Q: A methionine stands out from a strand in the middle of this site. What protein is it part of, and what covers it? Here are the sequences.

Target: MIERRGDWLSARVGDEIMMMSAEKGNYLGVNEVGARIWELIETPSDLDTVCATLQREFVIEPDICRAEVEIFLEQMEKHGAVAITRA

Starting binder: SNNEGPDGFSATDDPKEFLKVFLRKFAANLPDKKIKKEVKKIVKDFIKKLEAGKESVADLIKDIIKKLKKALKGDPKSLKKVLKMLYAVLKALQ

Predicted complex (target, then binder):
Amino acid sequence: MIERRGDWLSARVGDEIMMMSAEKGNYLGVNEVGARIWELIETPSDLDTVCATLQREFVIEPDICRAEVEIFLEQMEKHGAVAITRA
Amino acid sequence: SNNEGPDGFSATDDPKEFLKVFLRKFAANLPDKKIKKEVKKIVKDFIKKLEAGKESVADLIKDIIKKLKKALKGDPKSLKKVLKMLYAVLKALQ
């Protein structure tokens, strides 16, 4: 289960998203695929659902897609923007 | 860019760096060519003053908000987007 965390405010600029957190004093920029992942987890979602959606919308090999999503989510979790619950 | 990996993720704790990147990208992605040209000039002047360091960042944000309200009258969707971020940064600085 993947869900948004923190007070992150976001704005789409072109195909990217710029984000800021007043509480954390941090700012993030994410590319087109990361921006789509952020949108897909507006409501809690699981990794398989996110990956399936991205594979339908982008030309990405399945195993590459999963690896890139996991890396992105680890970065977002590190900055307190998502929570990943496994059980 | 073309299917670049996850290196498209960036992070900073410097409001000046964020404002420069955000406003340049915002201006470049405006749909109306006439409004885009005007907003690019406004953003360029803002960045010049920001880098000069003679005025507070908060005062510069207040100034660009006034200019953008006028320049983006014809694009209220884009105006709402930029103001949301600028007010949030301004609030965090105070």

A: It is Met18 of the target, a PqqD family protein from Alphaproteobacteria, and the first helix of a 94-residue minibinder covers it. Every structure and binding effect here is computed rather than measured. Each binder mutant is compared with the incumbent, the best design so far.

Q: True or false: Val21 to Phe weakens predicted binding.

A: True. Both side chains reach from the first helix to target Met18, so the ring adds bulk without finding a new partner. Val21 stays.

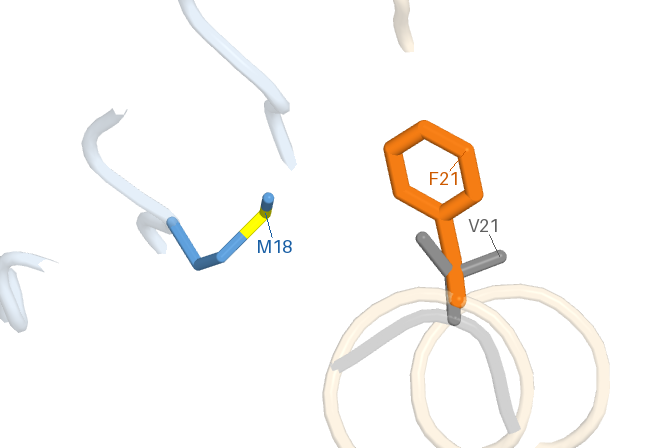
Val21 to Phe beside target Met18, with the old side chain gray, the new one orange and target residues blue. Throughout, dashed lines are the polar contacts of just the one model drawn; the text follows the consensus of the predictions, so the two can differ.

Q: Is Ala88 to Gly likely to harm binding?

A: No, a benefit is predicted, and this becomes the incumbent. Alanine, in the fourth helix, rests against target Met20; glycine only grazes target Leu9, Met20 and Ala22. Removing the methyl may let the helix settle more comfortably.

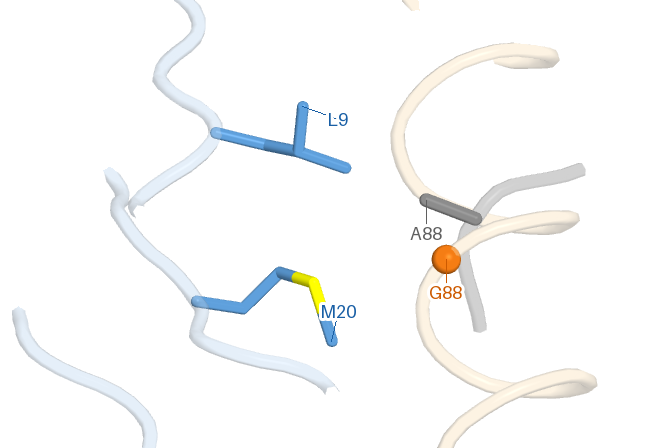
Ala88 to Gly near target Leu9 and Met20.

Q: What would you anticipate from Thr12 to Val with Phe22 to Trp?

A: A large predicted decline. In the incumbent, Thr12 pairs with target Tyr27, and Phe22, in the first helix, meets target Val13 and Met18. The mutant cannot be placed reliably, and neither mutation can take the blame alone.

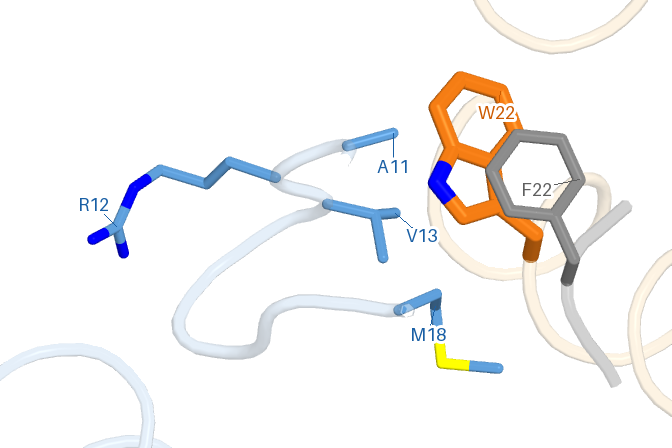
Phe22 to Trp near target Ala11, Arg12, Val13 and Met18.

Q: True or false: Phe18 to Ala makes a weaker binder.

A: True, it is predicted to be much weaker, with no dependable docking. This first-helix ring spans target Met18, Met20 and Tyr27, a hydrophobic patch that a methyl probably cannot cover.

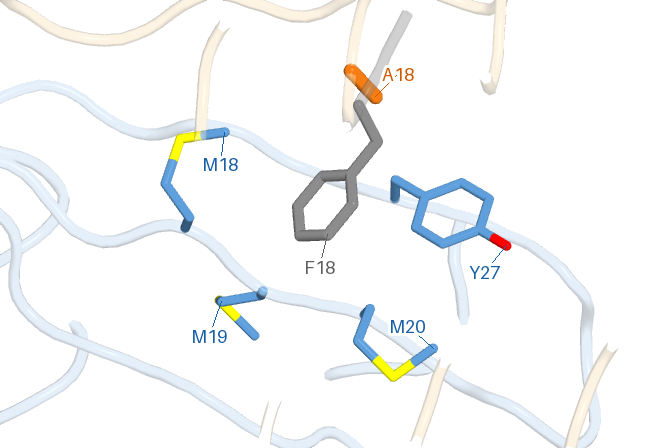
Phe18 to Ala, overlaid on the earlier pose, with target Met18, Met19, Met20 and Tyr27.

Q: Is Asn2 to Lys with Phe22 to Trp likely to be harmful?

A: Yes, predicted binding falls sharply, and the binder's placement becomes uncertain. Asn2, in a loop, only brushes target Glu16, whereas Phe22 sits against target Val13 and Met18. Tryptophan is the suspect, being common to both double mutants, but it is not isolated.

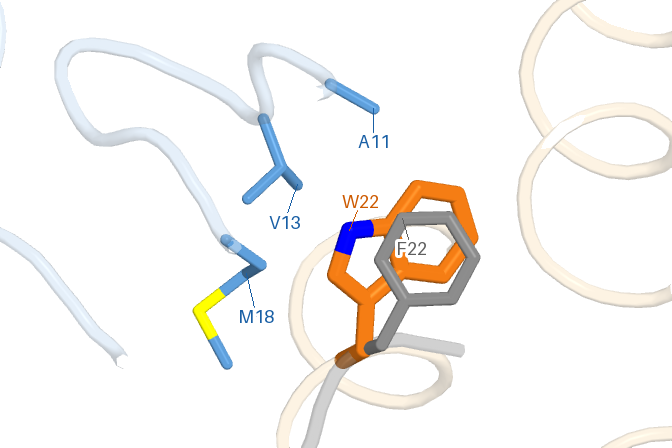
Phe22 to Trp beside target Ala11, Val13 and Met18.

Q: What outcome would you expect from Phe22 to Arg?

A: A steep predicted decline, without a trustworthy arrangement of the complex. Target Val13 and Met18 offer a greasy surface, which presumably suits a phenyl ring far better than a charge.

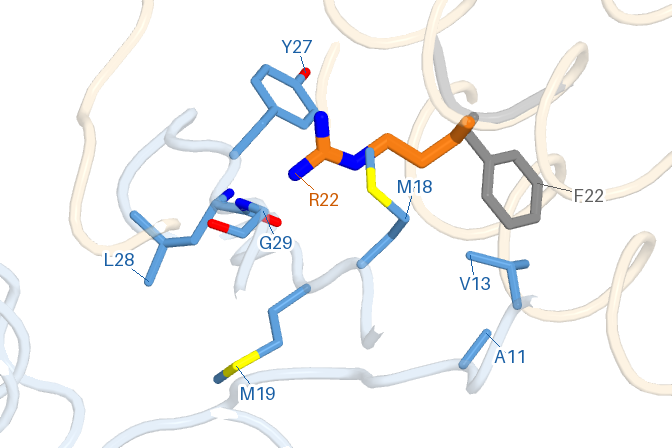
Phe22 to Arg, overlaid on the earlier pose, with target residues including Val13 and Met18.

Q: True or false: Thr12 to Val alone weakens binding.

A: True, though the predicted loss is smaller than with Trp22 alongside. Valine keeps both the strand's backbone hydrogen bond to target Tyr27 and the packing against it. The hydroxyl seems to matter, but the contacts don't show why.

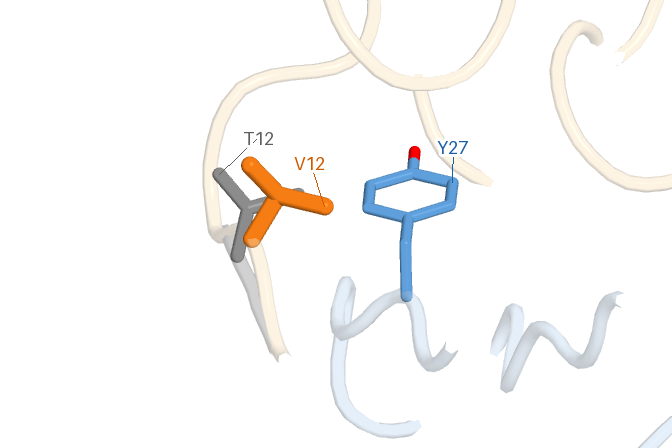
Thr12 to Val beside target Tyr27.

Q: Is Phe22 to Tyr likely to hurt?

A: Yes, badly, in the prediction. The ring still meets target Val13 and Met18, but binder Lys81 loses contact with target Ala11 and its hydrogen bond to the backbone of target Arg12. Binder Lys84 likewise loses its bond to target Ser10. Accommodating the hydroxyl may displace the fourth helix, which carries both lysines.

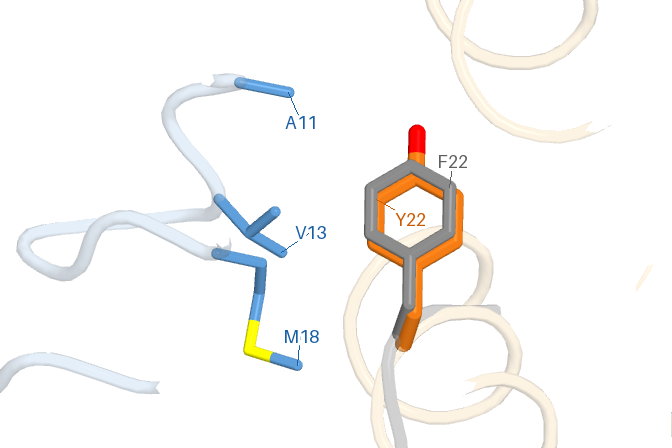
Phe22 to Tyr with target Ala11, Val13 and Met18.

Q: What would you anticipate from Ser10 to Phe with Val89 to Ile?

A: A predicted improvement, and both join the incumbent. On the strand, Phe10 keeps the backbone hydrogen bond to target Gly29 and now also lies against it; glycine leaves room for a ring. In the fourth helix, Ile89 presses on target Met20, which valine hardly reaches. Binder Phe18 also gains target Met19. Either mutation, or both, could be responsible.

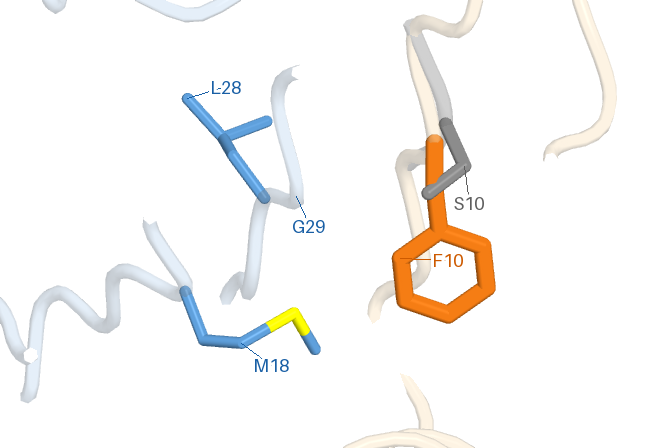
Ser10 to Phe near target Met18, Leu28 and Gly29.

Q: True or false: Glu4 to Tyr weakens binding.

A: False; predicted binding barely shifts. The loop glutamate has no lasting partner, while tyrosine is modelled against target Val33, Ile37, Glu68, Val69 and Phe72. Extra contact brings no evident benefit, so Glu4 stays.

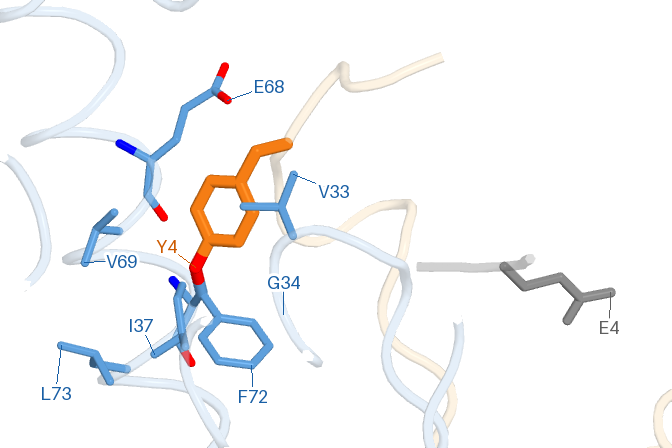
Glu4 to Tyr, with the old binder overlaid on the new pose, near target residues including Val33, Ile37 and Phe72.

Q: Is Arg24 to Asn likely to be harmful?

A: No, it is predicted to be neutral, and the incumbent stands. Neither side chain at this first-helix position engages the target consistently. Elsewhere, binder Lys25 gains packing with target Glu16, while binder Ile89 leaves target Met20.

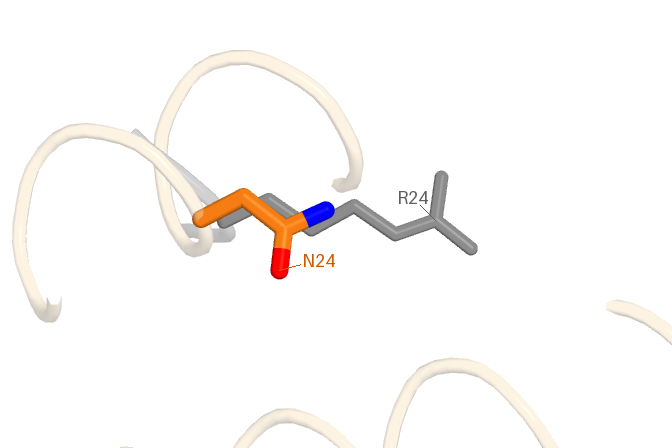
Arg24 to Asn, with no target residue close enough to draw.

Q: What would you expect from Pro15 to Met?

A: A decline in predicted binding. Both residues touch target Tyr27, so the contacts don't explain it. Proline's rigidity may help shape the beginning of the first helix.

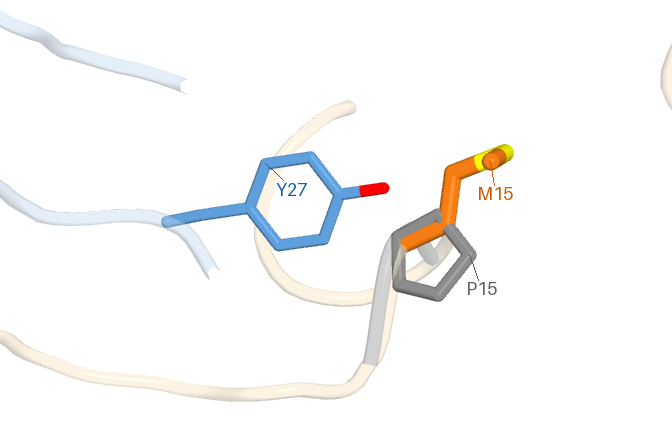
Pro15 to Met beside target Tyr27.

Q: True or false: Asn29 to Thr makes a weaker binder.

A: False; computed binding hardly moves. Either small polar residue reaches from the first helix to target Val13 and Gly14. Asn29 remains.

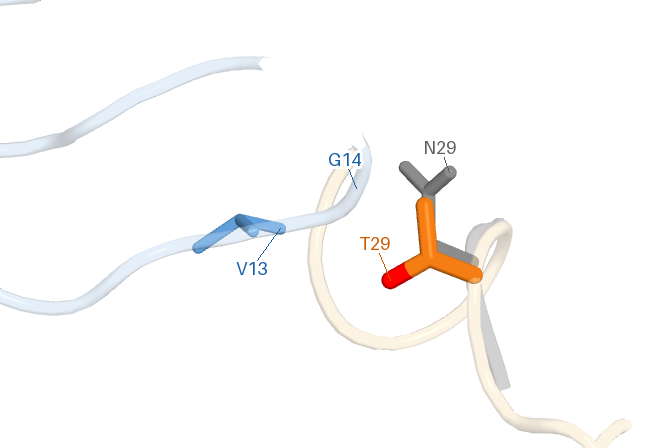
Asn29 to Thr with target Val13 and Gly14.

Q: Is Asp14 to Trp likely to harm binding?

A: Yes, the predicted harm is severe, and no reliable binding position emerges. This loop aspartate only skims target Tyr27, so lost contact explains little. It may stabilize the turn into the first helix, or tryptophan may simply be too large.

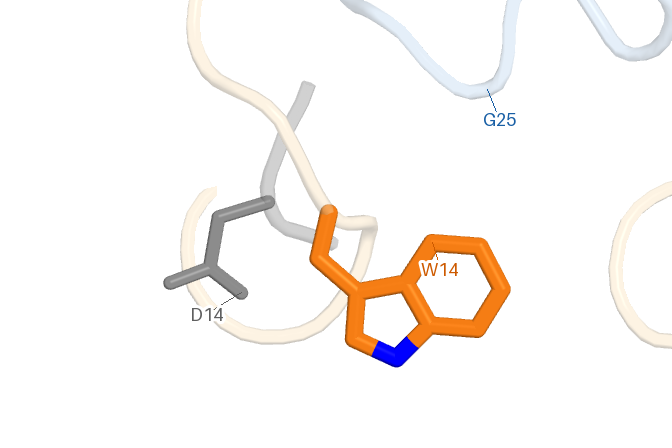
Asp14 to Trp near target Gly25.

Q: What outcome would you anticipate for Phe22 to Lys?

A: A large predicted drop, with the docking left in doubt. As with arginine, a flexible, charged chain probably cannot replace the ring against target Val13 and Met18.

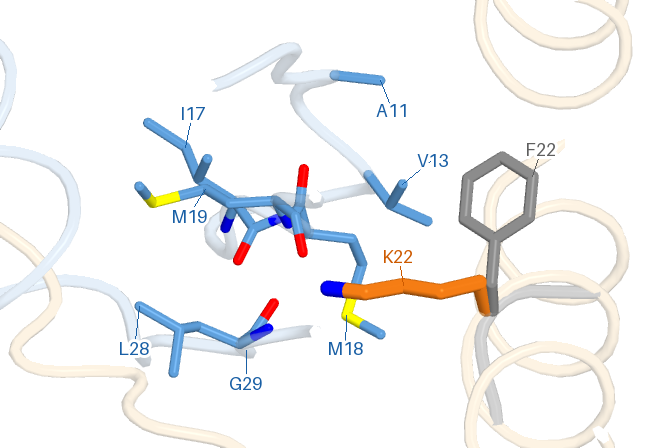
Phe22 to Lys, overlaid on the earlier pose, with target residues including Ala11, Val13 and Met18.

Q: True or false: Phe9 to Ile weakens binding.

A: False, it is predicted to bind more strongly and becomes the incumbent. From the strand, phenylalanine touches target Leu28, Val30, Phe72, Gln75, Met76 and His79; isoleucine keeps only Phe72, Gln75 and Met76. Binder Ile89 also shifts from target Met20 to Tyr27. A compact, beta-branched residue may suit both strand and pocket better.

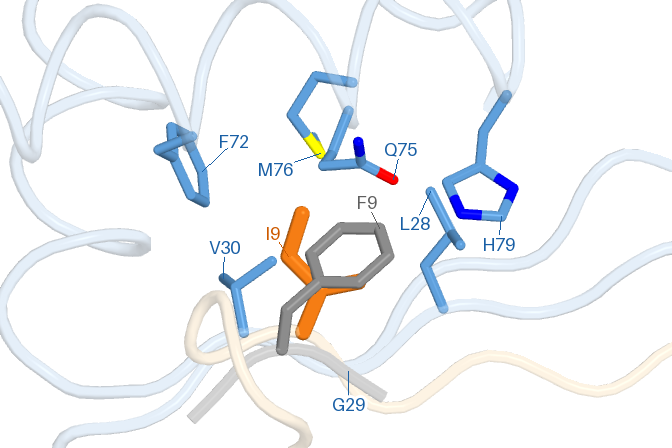
Phe9 to Ile among target residues including Phe72, Gln75 and Met76.

Q: Is Glu4 to Tyr likely to be harmful in this incumbent?

A: No, it is predicted to be neutral and is not kept. Unlike the unengaged glutamate, tyrosine hydrogen-bonds to target Glu16 and lies against it and target Gly29, Val30 and Asn31, while binder Ile89 loses target Tyr27. Such different partners from before suggest the loop has no settled home.

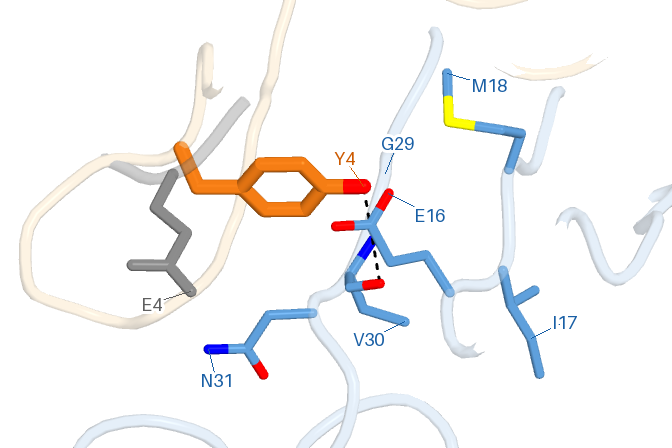
Glu4 to Tyr near target residues including Glu16, Gly29, Val30 and Asn31.

Q: What would you expect from Phe26 to Trp?

A: Essentially no predicted change, so Phe26 stays. Either ring merely brushes target Val13 from the first helix.

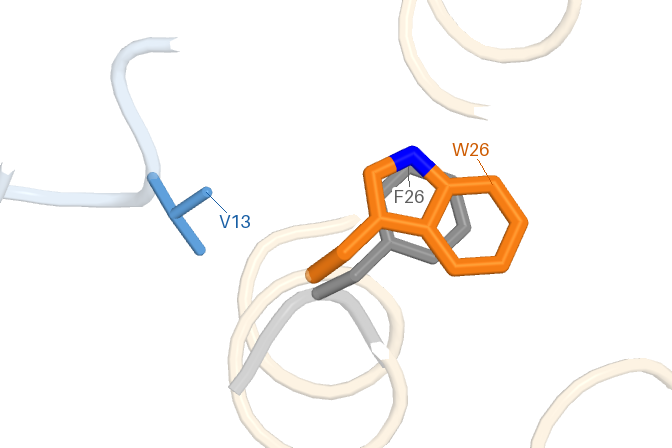
Phe26 to Trp beside target Val13.

Q: Which design comes out best overall?

A: The one carrying Phe9 to Ile, Ser10 to Phe, Ala88 to Gly and Val89 to Ile. It is predicted to bind far better than the start, with a confidently modelled interface.

Final binder: SNNEGPDGIFATDDPKEFLKVFLRKFAANLPDKKIKKEVKKIVKDFIKKLEAGKESVADLIKDIIKKLKKALKGDPKSLKKVLKMLYGILKALQ

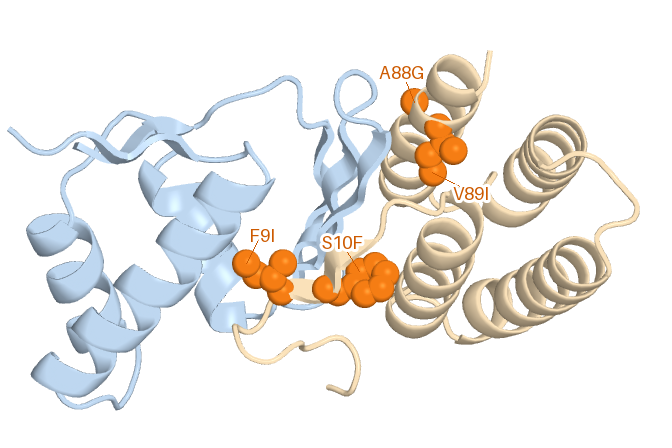
The final complex, with the target pale blue, the binder pale orange and side chains that differ from the start as orange spheres.

Q: So what does this target want from a binder?

A: The predictions favor a strand whose backbone pairs with target Tyr27 and Gly29. It carries a branched Ile9 against target Phe72, Gln75 and Met76, an aromatic Phe10, and threonine rather than valine at position 12. In the first helix, they favor Pro15, Phe18, a small Val21 and Phe22 over the hydrophobic surface of target Val13, Met18 and Tyr27, with binder Lys25 forming a salt bridge to target Glu16.

In the fourth helix, they favor tiny Gly88, along with Ile89, whose benefit is inseparable from that of Phe10. Binder Met85 packs against the target's strands, and binder Lys81 and Lys84 hydrogen-bond to its backbone, though no mutant tests these residues.

They argue against shrinking binder Phe18, putting bulkier residues at positions 14, 15 or 21, and bringing charge, a hydroxyl or probably a larger ring to position 22. Binder positions 4, 24, 26 and 29 tolerate the mutations tried without gaining from them. Fit at the hydrophobic center appears to matter more than added contact at the edges.